Side-chain changes in a nanobody against a Streptomyces response regulator

The starting design was a 121-residue nanobody (VHH) modelled against a Streptomyces response regulator transcription factor, possibly a single domain of it. Structures were computed, and every verdict on binding rested on a prediction for the interface, not on a measurement.

Target: MRRTGELTPAERDVLCLLGAGLSNAEIADQLYLSAGTVKAHISRILTRTGCATRVQAAVLAHEAGLLTNRWALP

Starting nanobody: QVQLQESGGGLVQPGGSLRLSCAASGRIGSLDAMSWFRQAPGKEREFVATALWSGALTFYADSVQGRFTVSRDNAKNTVYLQMNSLKPEDTAVYYCAIREFVRGRRGPLYWGQGTQVTVSS

Predicted structure:
């Protein structure tokens, strides 16, 4: 019930990455971070949002509308 | 195509401060990271700092942790790098970059032209 209500900006950022289907390795590679750093952030977000799995977190991201493709117009 | 324009570089004494700006124009995806890299003469380009889409998650290279702060103003499509306690070792051309994240593949990476920072007594 409160899964999407008061997400912090940091929680939203991580949920967006998970909702895009990126693995921990893909996130780490593209952000120039260690895999351990990425895993720690994801694990913290899963706990704070009450998601037991990455799949649940990805569903949450889509339900919250976080994956809106917003490009600057020409 | 995303175009990036850095500004704010210059000559500064050791211990001084500078604030770099990088304005992005063109098409911007909904999921990106804006980053700073630097390249000293004769060395390879190295990572400095990054800010995720909202600006709330930031990451830093060990060599700048605690001295540099990256931030974003998404209303202006601009990323900033506040550089404090500058050392001669920070002398480099600083580049802004945007990584777009794309489902299922490595997203595109866009670079600016760079701005020179020189730390010298």
């Amino acid at each position: 019930m409160r899964r999407t209500g008061e997400l912090t900006p940091a929680e939203r950022d991580v949920l967006c990455l998970l909702g895009a289907g990126l693995s921990n390795a893909e996130i780490a590679d593209q952000l120039y971070l260690s895999a351990g750093t990425v895993k720690a952030h994801i694990s913290r977000i899963l706990t704070r949002t009450g998601c037991a799995t990455r799949v649940q977190a990805a569903v949450l991201a889509h339900e919250a509308g976080l994956l809106t493709n917003r490009w600057a117009l020409p | 195509q995303v175009q990036l324009q850095e500004s704010g570089g210059g000559l500064v004494q050791p211990g001084g401060s500078l604030r770099l700006s990088c304005a992005a124009s063109g098409r911007i995806g909904s999921l990106d990271a804006m980053s700073w890299f630097r390249q000293a003469p004769g060395k390879e380009r190295e990572f400095v700092a990054t800010a995720l889409w909202s600006g709330a998650l930031t990451f830093y290279a060990d060599s700048v942790q605690g001295r540099f702060t990256v931030s974003r103003d998404n209303a202006k499509n601009t990323v900033y790098l506040q550089m404090n306690s500058l050392k001669p070792e920070d002398t480099a051309v600083y580049y802004c970059a945007i990584r777009e994240f794309v489902r299922g593949r490595r997203g595109p990476l866009y670079w600016g032209q760079g701005t020179q920072v020189t730390v010298s007594s």

Residues were numbered sequentially along each chain, not by an antibody scheme. CDR2 lay against the target helix carrying Pro9, Ala10 and Asp13, while CDR3 covered the stretch from target Ala20 to Leu31. CDR1 reached target Cys16, Leu17 and Trp71, and framework Phe37 and Phe47 packed on target Tyr32. Each mutant was made from the best design so far, called the template, and compared with it.

1. S30H+L52R. Ser30 in CDR1 grazed target Asn69 and Arg70, and Leu52 in CDR2 packed on target Asp13 and Leu31. The mutant underperformed in silico and could not be placed with confidence. Arginine may have suited the nonpolar target Leu31 poorly despite the nearby acid, although the two changes were not separated.

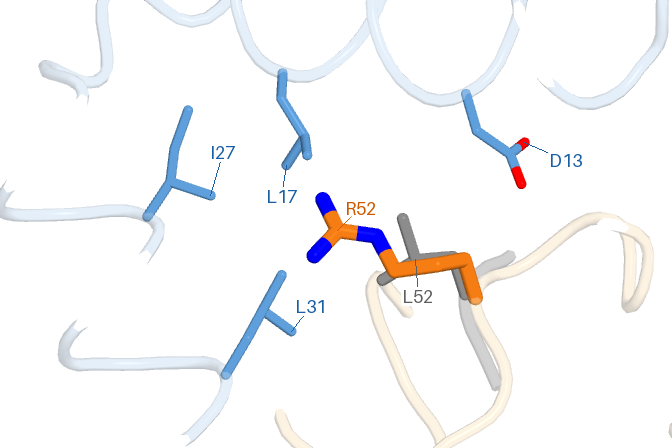
L52R overlaid on the template pose near target Asp13, Leu17, Ile27 and Leu31, with the old side chain gray, the new one orange and target residues blue. The close-ups each come from a single predicted structure, whose polar contacts are dashed; some don't hold up in repeat predictions, and the text doesn't count them.

2. R27M+A33L. In CDR1, Arg27 lay against target Trp71, and Ala33 just reached target Leu31. Predicted affinity was lower, and no reliable binding mode emerged. Loss of the arginine–tryptophan contact or crowding by the larger leucine could have been responsible.

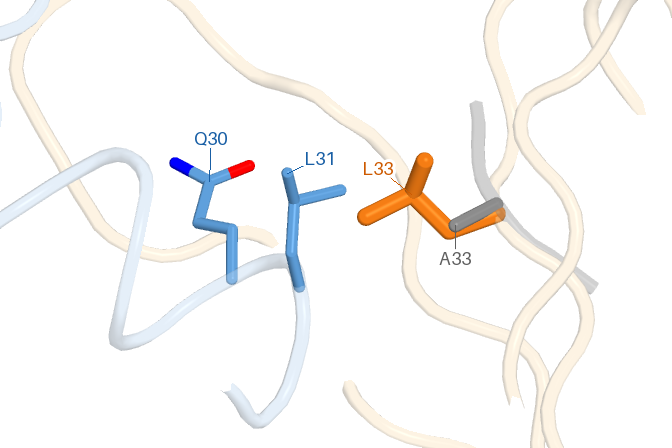
A33L beside target Gln30 and Leu31.

3. L109K. Leu109 in CDR3 made only marginal contact with target Tyr32. The change was predicted to be deleterious and left the pose uncertain. So light a contact did not readily explain this; the leucine may have supported the loop itself.

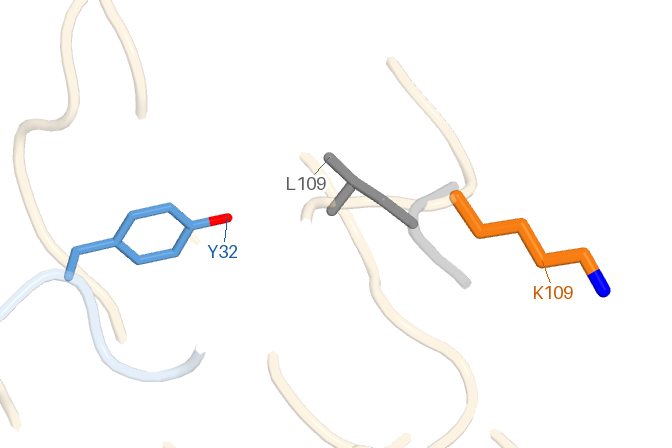
L109K next to target Tyr32.

4. A33I+A56G. Ala33 lightly touched target Leu31, while Ala56 in CDR2 packed on target Pro9 and Ala10. The pair was predicted to destabilize the complex, and its placement was unresolved. Glycine removed a methyl group that had rested on the helix, and isoleucine, like leucine before it, may have been too bulky for position 33.

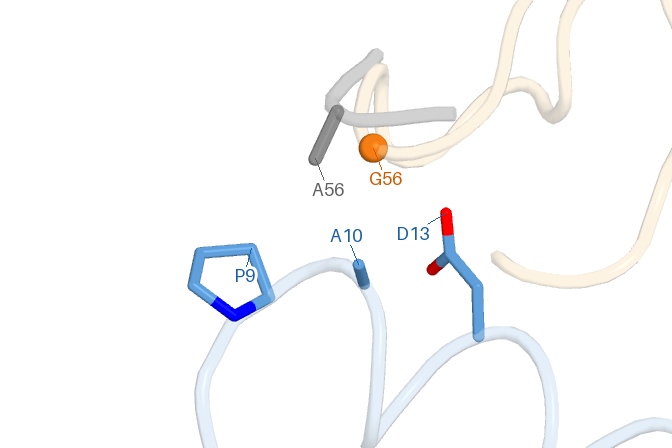
A56G superposed on the template pose near target Pro9, Ala10 and Asp13.

5. R103G. Arg103 in CDR3 rested on target Ala20. This mutant underperformed in silico, with no dependable model of the complex. Removing the side chain may have cost packing and made the loop more flexible.

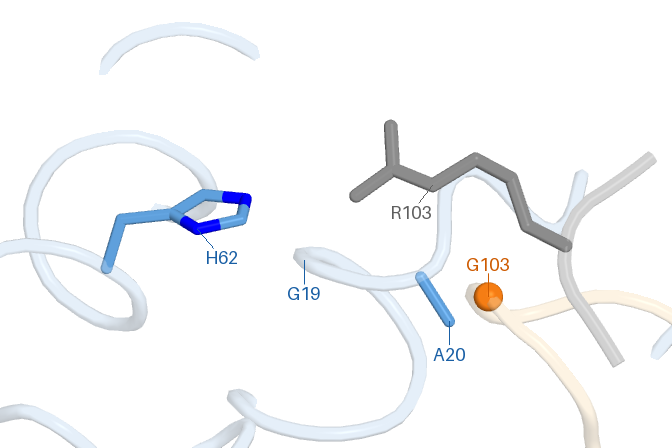
R103G overlaid on the template pose near target Gly19, Ala20 and His62.

6. I28S+L109I. Ile28 in CDR1 brushed target Ala72, and Leu109 brushed target Tyr32. Together the changes were predicted to impair binding, and the pose was uncertain. These peripheral contacts offered little explanation, though both replacements of Leu109 had now appeared in poorer mutants.

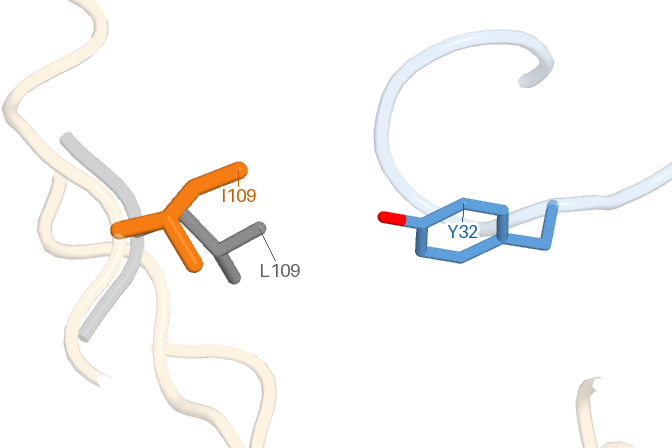
L109I superposed on the template pose beside target Tyr32.

7. L57N+R105G. Leu57 in CDR2 packed on target Ala10, and Arg105 in CDR3 skimmed target Gln30. The mutant was predicted to improve binding and became the template. Asn57 kept the packing and added hydrogen bonds to the target's Ala10 backbone, Asp13 and His41. The Gly105 backbone hydrogen-bonded to target Gln30, and binder Ser54 gained contact with target Pro9. An amide plausibly matched this polar site better than leucine, and glycine may have let CDR3 approach more closely, but their contributions were not isolated.

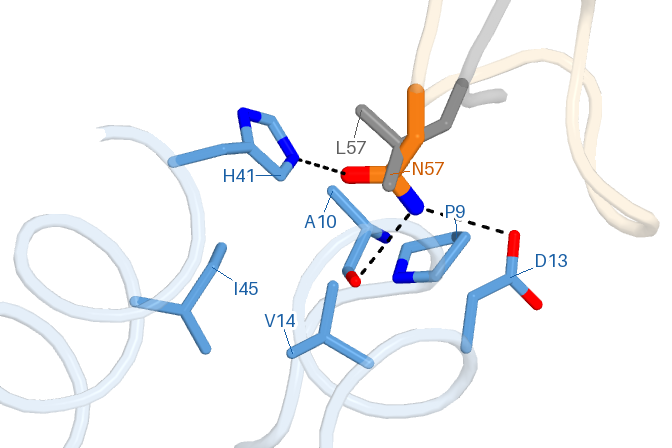
L57N among target Pro9, Ala10, Asp13, Val14, His41 and Ile45.

8. A56D+N57L. Ala56 sat on target Pro9 and Ala10, and Asn57 hydrogen-bonded to target Ala10, Asp13 and His41. Predicted affinity was lower, and the nanobody had no well-defined placement. Leucine could not supply the amide's hydrogen bonds, and the aspartate may have been repelled by target Asp13.

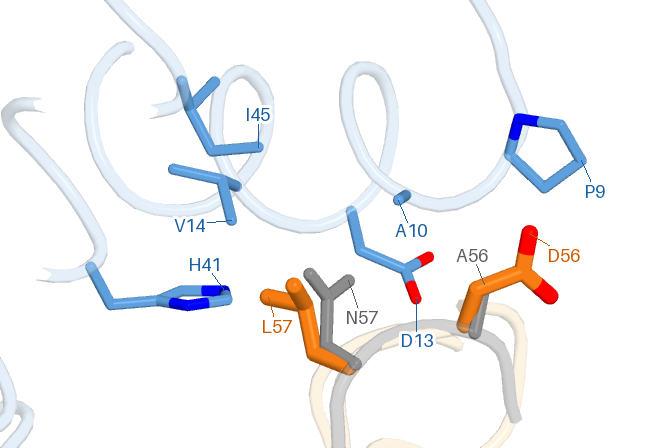
A56D+N57L overlaid on the template pose near target Pro9, Ala10, Asp13 and His41.

9. S54Q+R103G. Ser54 in CDR2 packed on target Pro9 and hydrogen-bonded to target Asp13 through both backbone and side chain. Arg103 now only grazed target Ala20 and Leu73. The combination was predicted to be strongly deleterious and yielded no trustworthy pose. R103G had been unfavorable alone on the earlier template, and glutamine was possibly too long to reproduce the serine's close bonding.

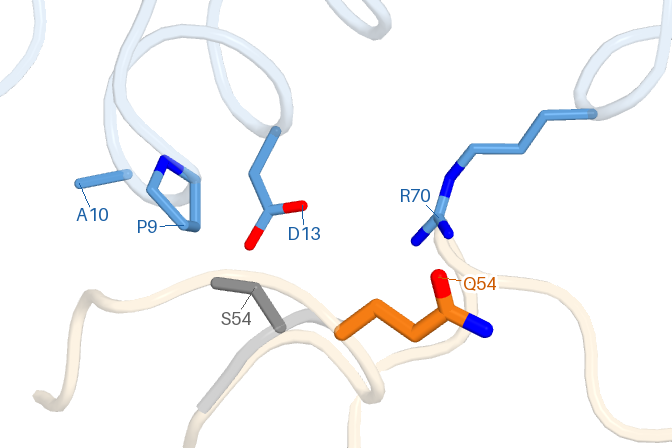
S54Q superposed on the template pose near target Pro9, Ala10, Asp13 and Arg70.

10. S54R+R106I. Ser54 engaged target Asp13 and Pro9, and Arg106 in CDR3 formed a salt bridge with target Asp29. The mutant underperformed by a wide margin in silico and could not be positioned reliably. Isoleucine could not form the salt bridge, and arginine may have overfilled the site at position 54 despite its complementary charge. The cost of each was unknown.

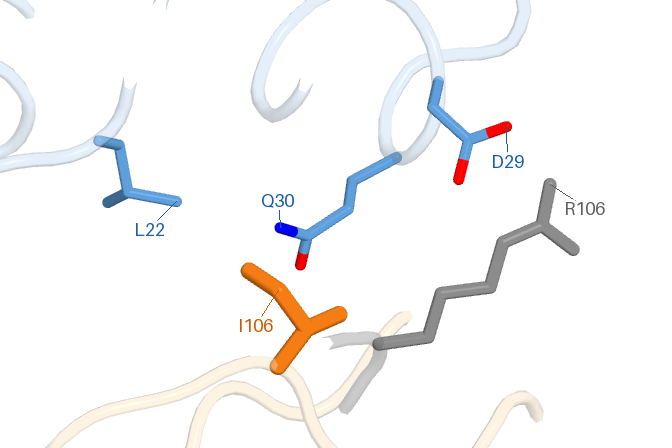
R106I overlaid on the template pose near target Leu22, Asp29 and Gln30.

11. F101I. Phe101 in CDR3 packed on target Leu17, Leu22, Gln30, Leu31 and Trp71. Predicted affinity was much higher with isoleucine, and the mutant became the template. Ile101 retained only the Gln30 and Trp71 contacts, but binder Trp53 now packed on target Asp13 and Cys16 and hydrogen-bonded to Asp13. Binder Leu52 and Ser54 lost their packing on target Asp13 and Pro9, respectively. The smaller side chain apparently let the loops resettle and bring Trp53 against the helix, so a residue with many contacts was not necessarily the best fit.

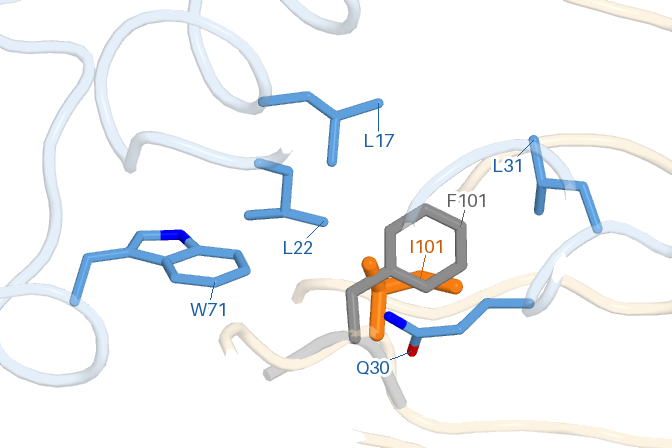
F101I among target Leu17, Leu22, Gln30, Leu31 and Trp71.

12. R99Q. Arg99 in CDR3 packed on target Gln30 and hydrogen-bonded to its backbone and to target Tyr32. The change was predicted to destabilize the complex markedly. Gln99 kept the packing but lost the hydrogen bonds. Binder Arg106 gained contacts with target Tyr32 and the Asp29 backbone, evidently without compensating. The site seemed to need the reach and hydrogen-bond donors of arginine.

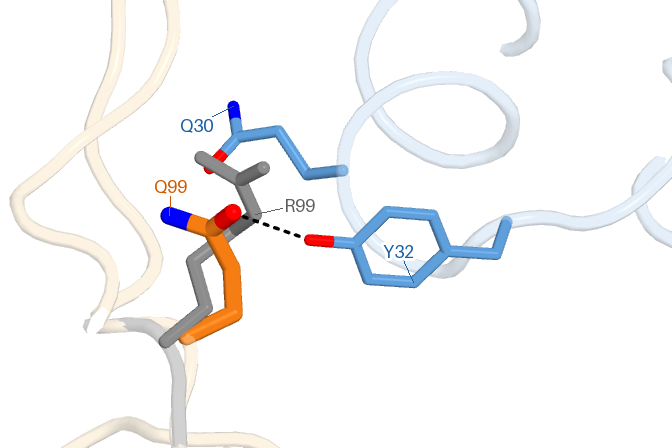
R99Q beside target Gln30 and Tyr32.

13. V102L+R103H. In CDR3, the Val102 backbone hydrogen-bonded to target Gln30, and Arg103 packed on target Leu22. Predicted affinity was much lower. Leu102 nevertheless kept the backbone bond, while His103 packed on target Gly21 and Leu22 and hydrogen-bonded to the Gly21 backbone and Glu26. Binder Ile101 also reached target Leu17. These contacts did not explain the decline, although every mutant lacking Arg103 had fared worse.

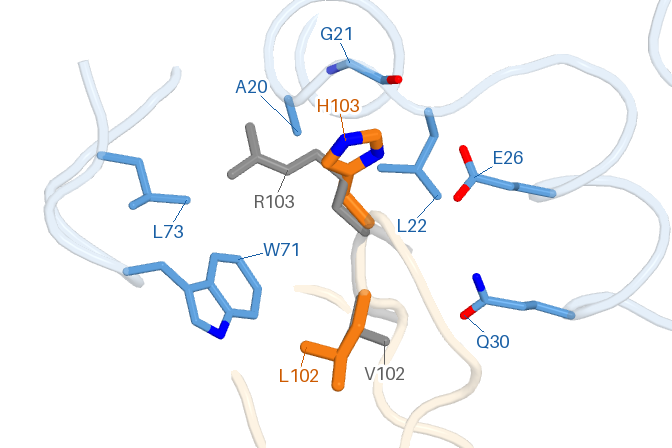
V102L+R103H near target Gly21, Leu22, Glu26, Gln30 and Trp71.

14. L31R. The binder's Leu31, in CDR1, packed on target Cys16 and Trp71. Arginine was predicted to be neutral, and the template was kept. Arg31 retained Cys16, lost Trp71 and hydrogen-bonded to the backbone of target Leu66. Elsewhere, binder Ile101 gained target Leu17, while Arg99 lost its hold on target Gln30. The gains and losses may have cancelled.

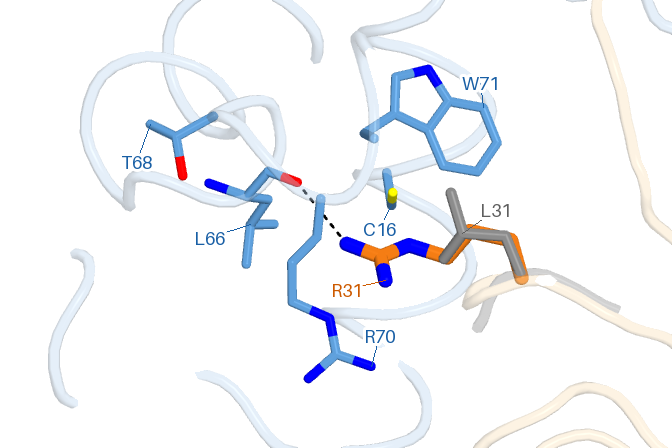
L31R near target Cys16, Leu66, Thr68, Arg70 and Trp71.

15. I101F+G107D. Ile101 packed on target Gln30 and Trp71, and Gly107 in CDR3 made slight contact with target Gln30. The pair was predicted to impair binding severely, and no convincing pose was obtained. Restoring phenylalanine probably undid the earlier gain, and aspartate may have added an unwelcome charge near target Asp29.

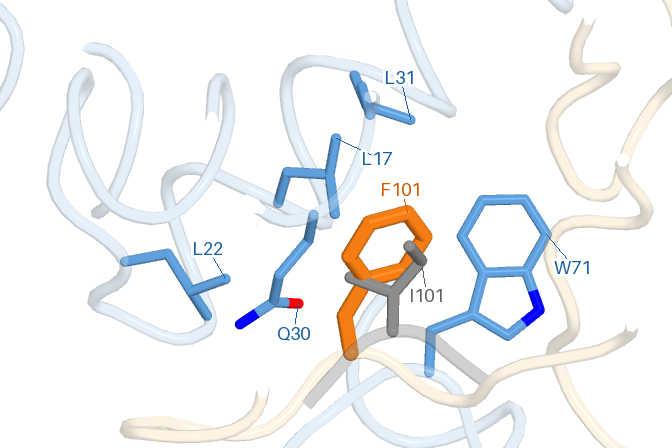
I101F among target Leu17, Leu22, Gln30, Leu31 and Trp71.

16. L31Y+D32N. Binder Leu31 lay on target Cys16 and Trp71, whereas its neighbor Asp32 had no consistent target contact. The mutant outperformed the template in silico and replaced it. Tyr31 kept the leucine's packing, extended it to target Arg70, and hydrogen-bonded to target Thr68 and the Leu66 backbone. Binder Leu52 regained target Asp13, and Val102 reached target Pro74. Tyrosine seemed to combine what leucine and arginine had each offered here. Asn32 also lacked a steady contact, but an indirect benefit from removing the charge could not be excluded.

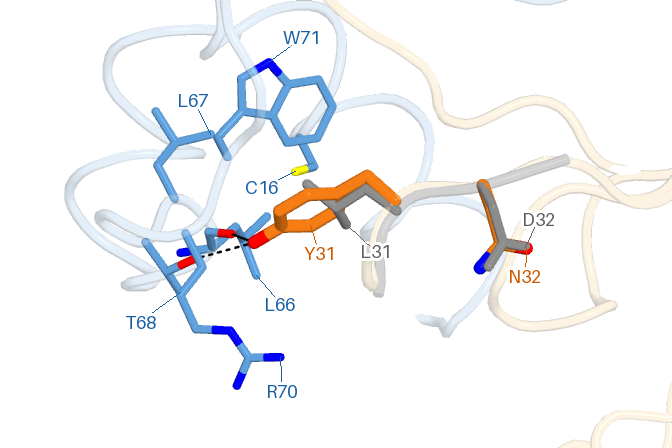
L31Y+D32N near target Cys16, Leu66, Thr68, Arg70 and Trp71.

17. V102F. Val102 packed on target Pro74 and hydrogen-bonded through its backbone to target Gln30. Predicted affinity was essentially unchanged, so the template stood. Phe102 lost the Pro74 contact but preserved the backbone bond, as leucine had. Tolerance of this larger side chain suggested, without proving, that R103H had been the costlier change in mutant 13.

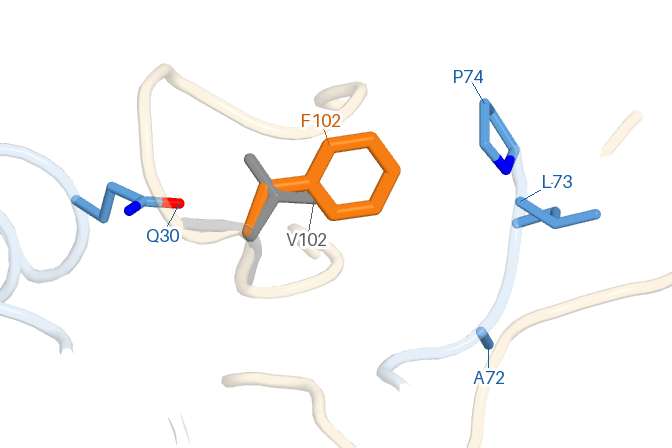
V102F near target Gln30, Ala72, Leu73 and Pro74.

18. R106N+G107A. Arg106 packed on target Asp29 and formed a salt bridge with it, and the Gly107 backbone hydrogen-bonded to target Gln30. The changes were predicted to be neutral and were not carried forward. Asn106 had no persistent contact, and Ala107 packed on Gln30 in place of the hydrogen bond. Binder Ser30, Tyr31 and Phe59 lost contacts with target Arg70, Thr68 and Thr37, respectively. The contacts did not show why these losses were tolerated, but the salt bridge appeared dispensable here, pointing to S54R as the likelier problem in mutant 10.

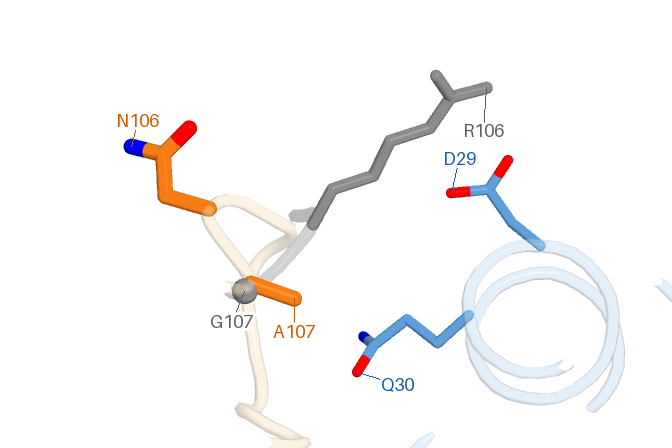
R106N+G107A beside target Asp29 and Gln30.

The best design overall was mutant 16, which carried L31Y+D32N+L57N+F101I+R105G. It far outperformed the starting design in silico, and its interface was predicted with confidence.

Final nanobody: QVQLQESGGGLVQPGGSLRLSCAASGRIGSYNAMSWFRQAPGKEREFVATALWSGANTFYADSVQGRFTVSRDNAKNTVYLQMNSLKPEDTAVYYCAIREIVRGGRGPLYWGQGTQVTVSS

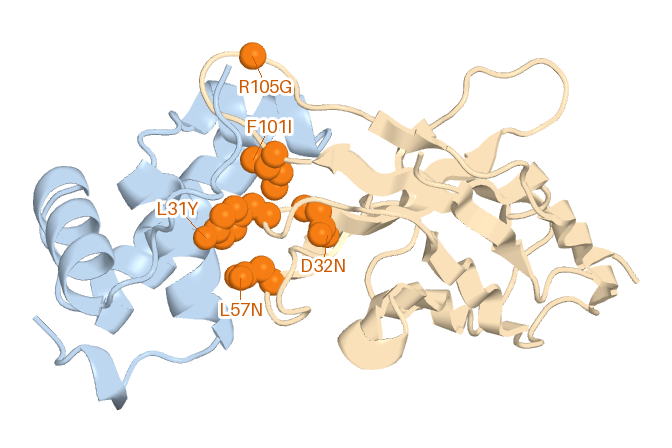
The whole final complex, with the target pale blue, the binder pale orange and side chains that differ from the start as orange spheres.

The predictions favored an interface centered on target Asp13 and Gln30. Around Asp13, the preferred binder residues were Trp53 for packing and hydrogen bonding, the short polar Ser54 and Asn57, and the nonpolar Leu52 and Ala56. Target Gln30 was held by Arg99 and by the CDR3 backbone at Val102, Gly105 and Gly107. Position 101 favored isoleucine, a compact hydrophobic side chain, and Arg103 was best retained. At position 31, the favored design used an aromatic ring with a hydroxyl to meet the target segment from Leu66 to Trp71. Binder Phe37, Phe47 and Phe59, never varied, covered target Tyr32, Leu33, Thr37 and His41.

Single changes argued against phenylalanine at binder position 101, glutamine at 99, glycine at 103 and lysine at 109. Paired changes argued less firmly against long side chains at 52 and 54, bulk at 33, glycine at 56, and acids at 56 and 107. Positions 102 and 106 appeared more permissive, and additional contacts alone did not ensure higher predicted affinity.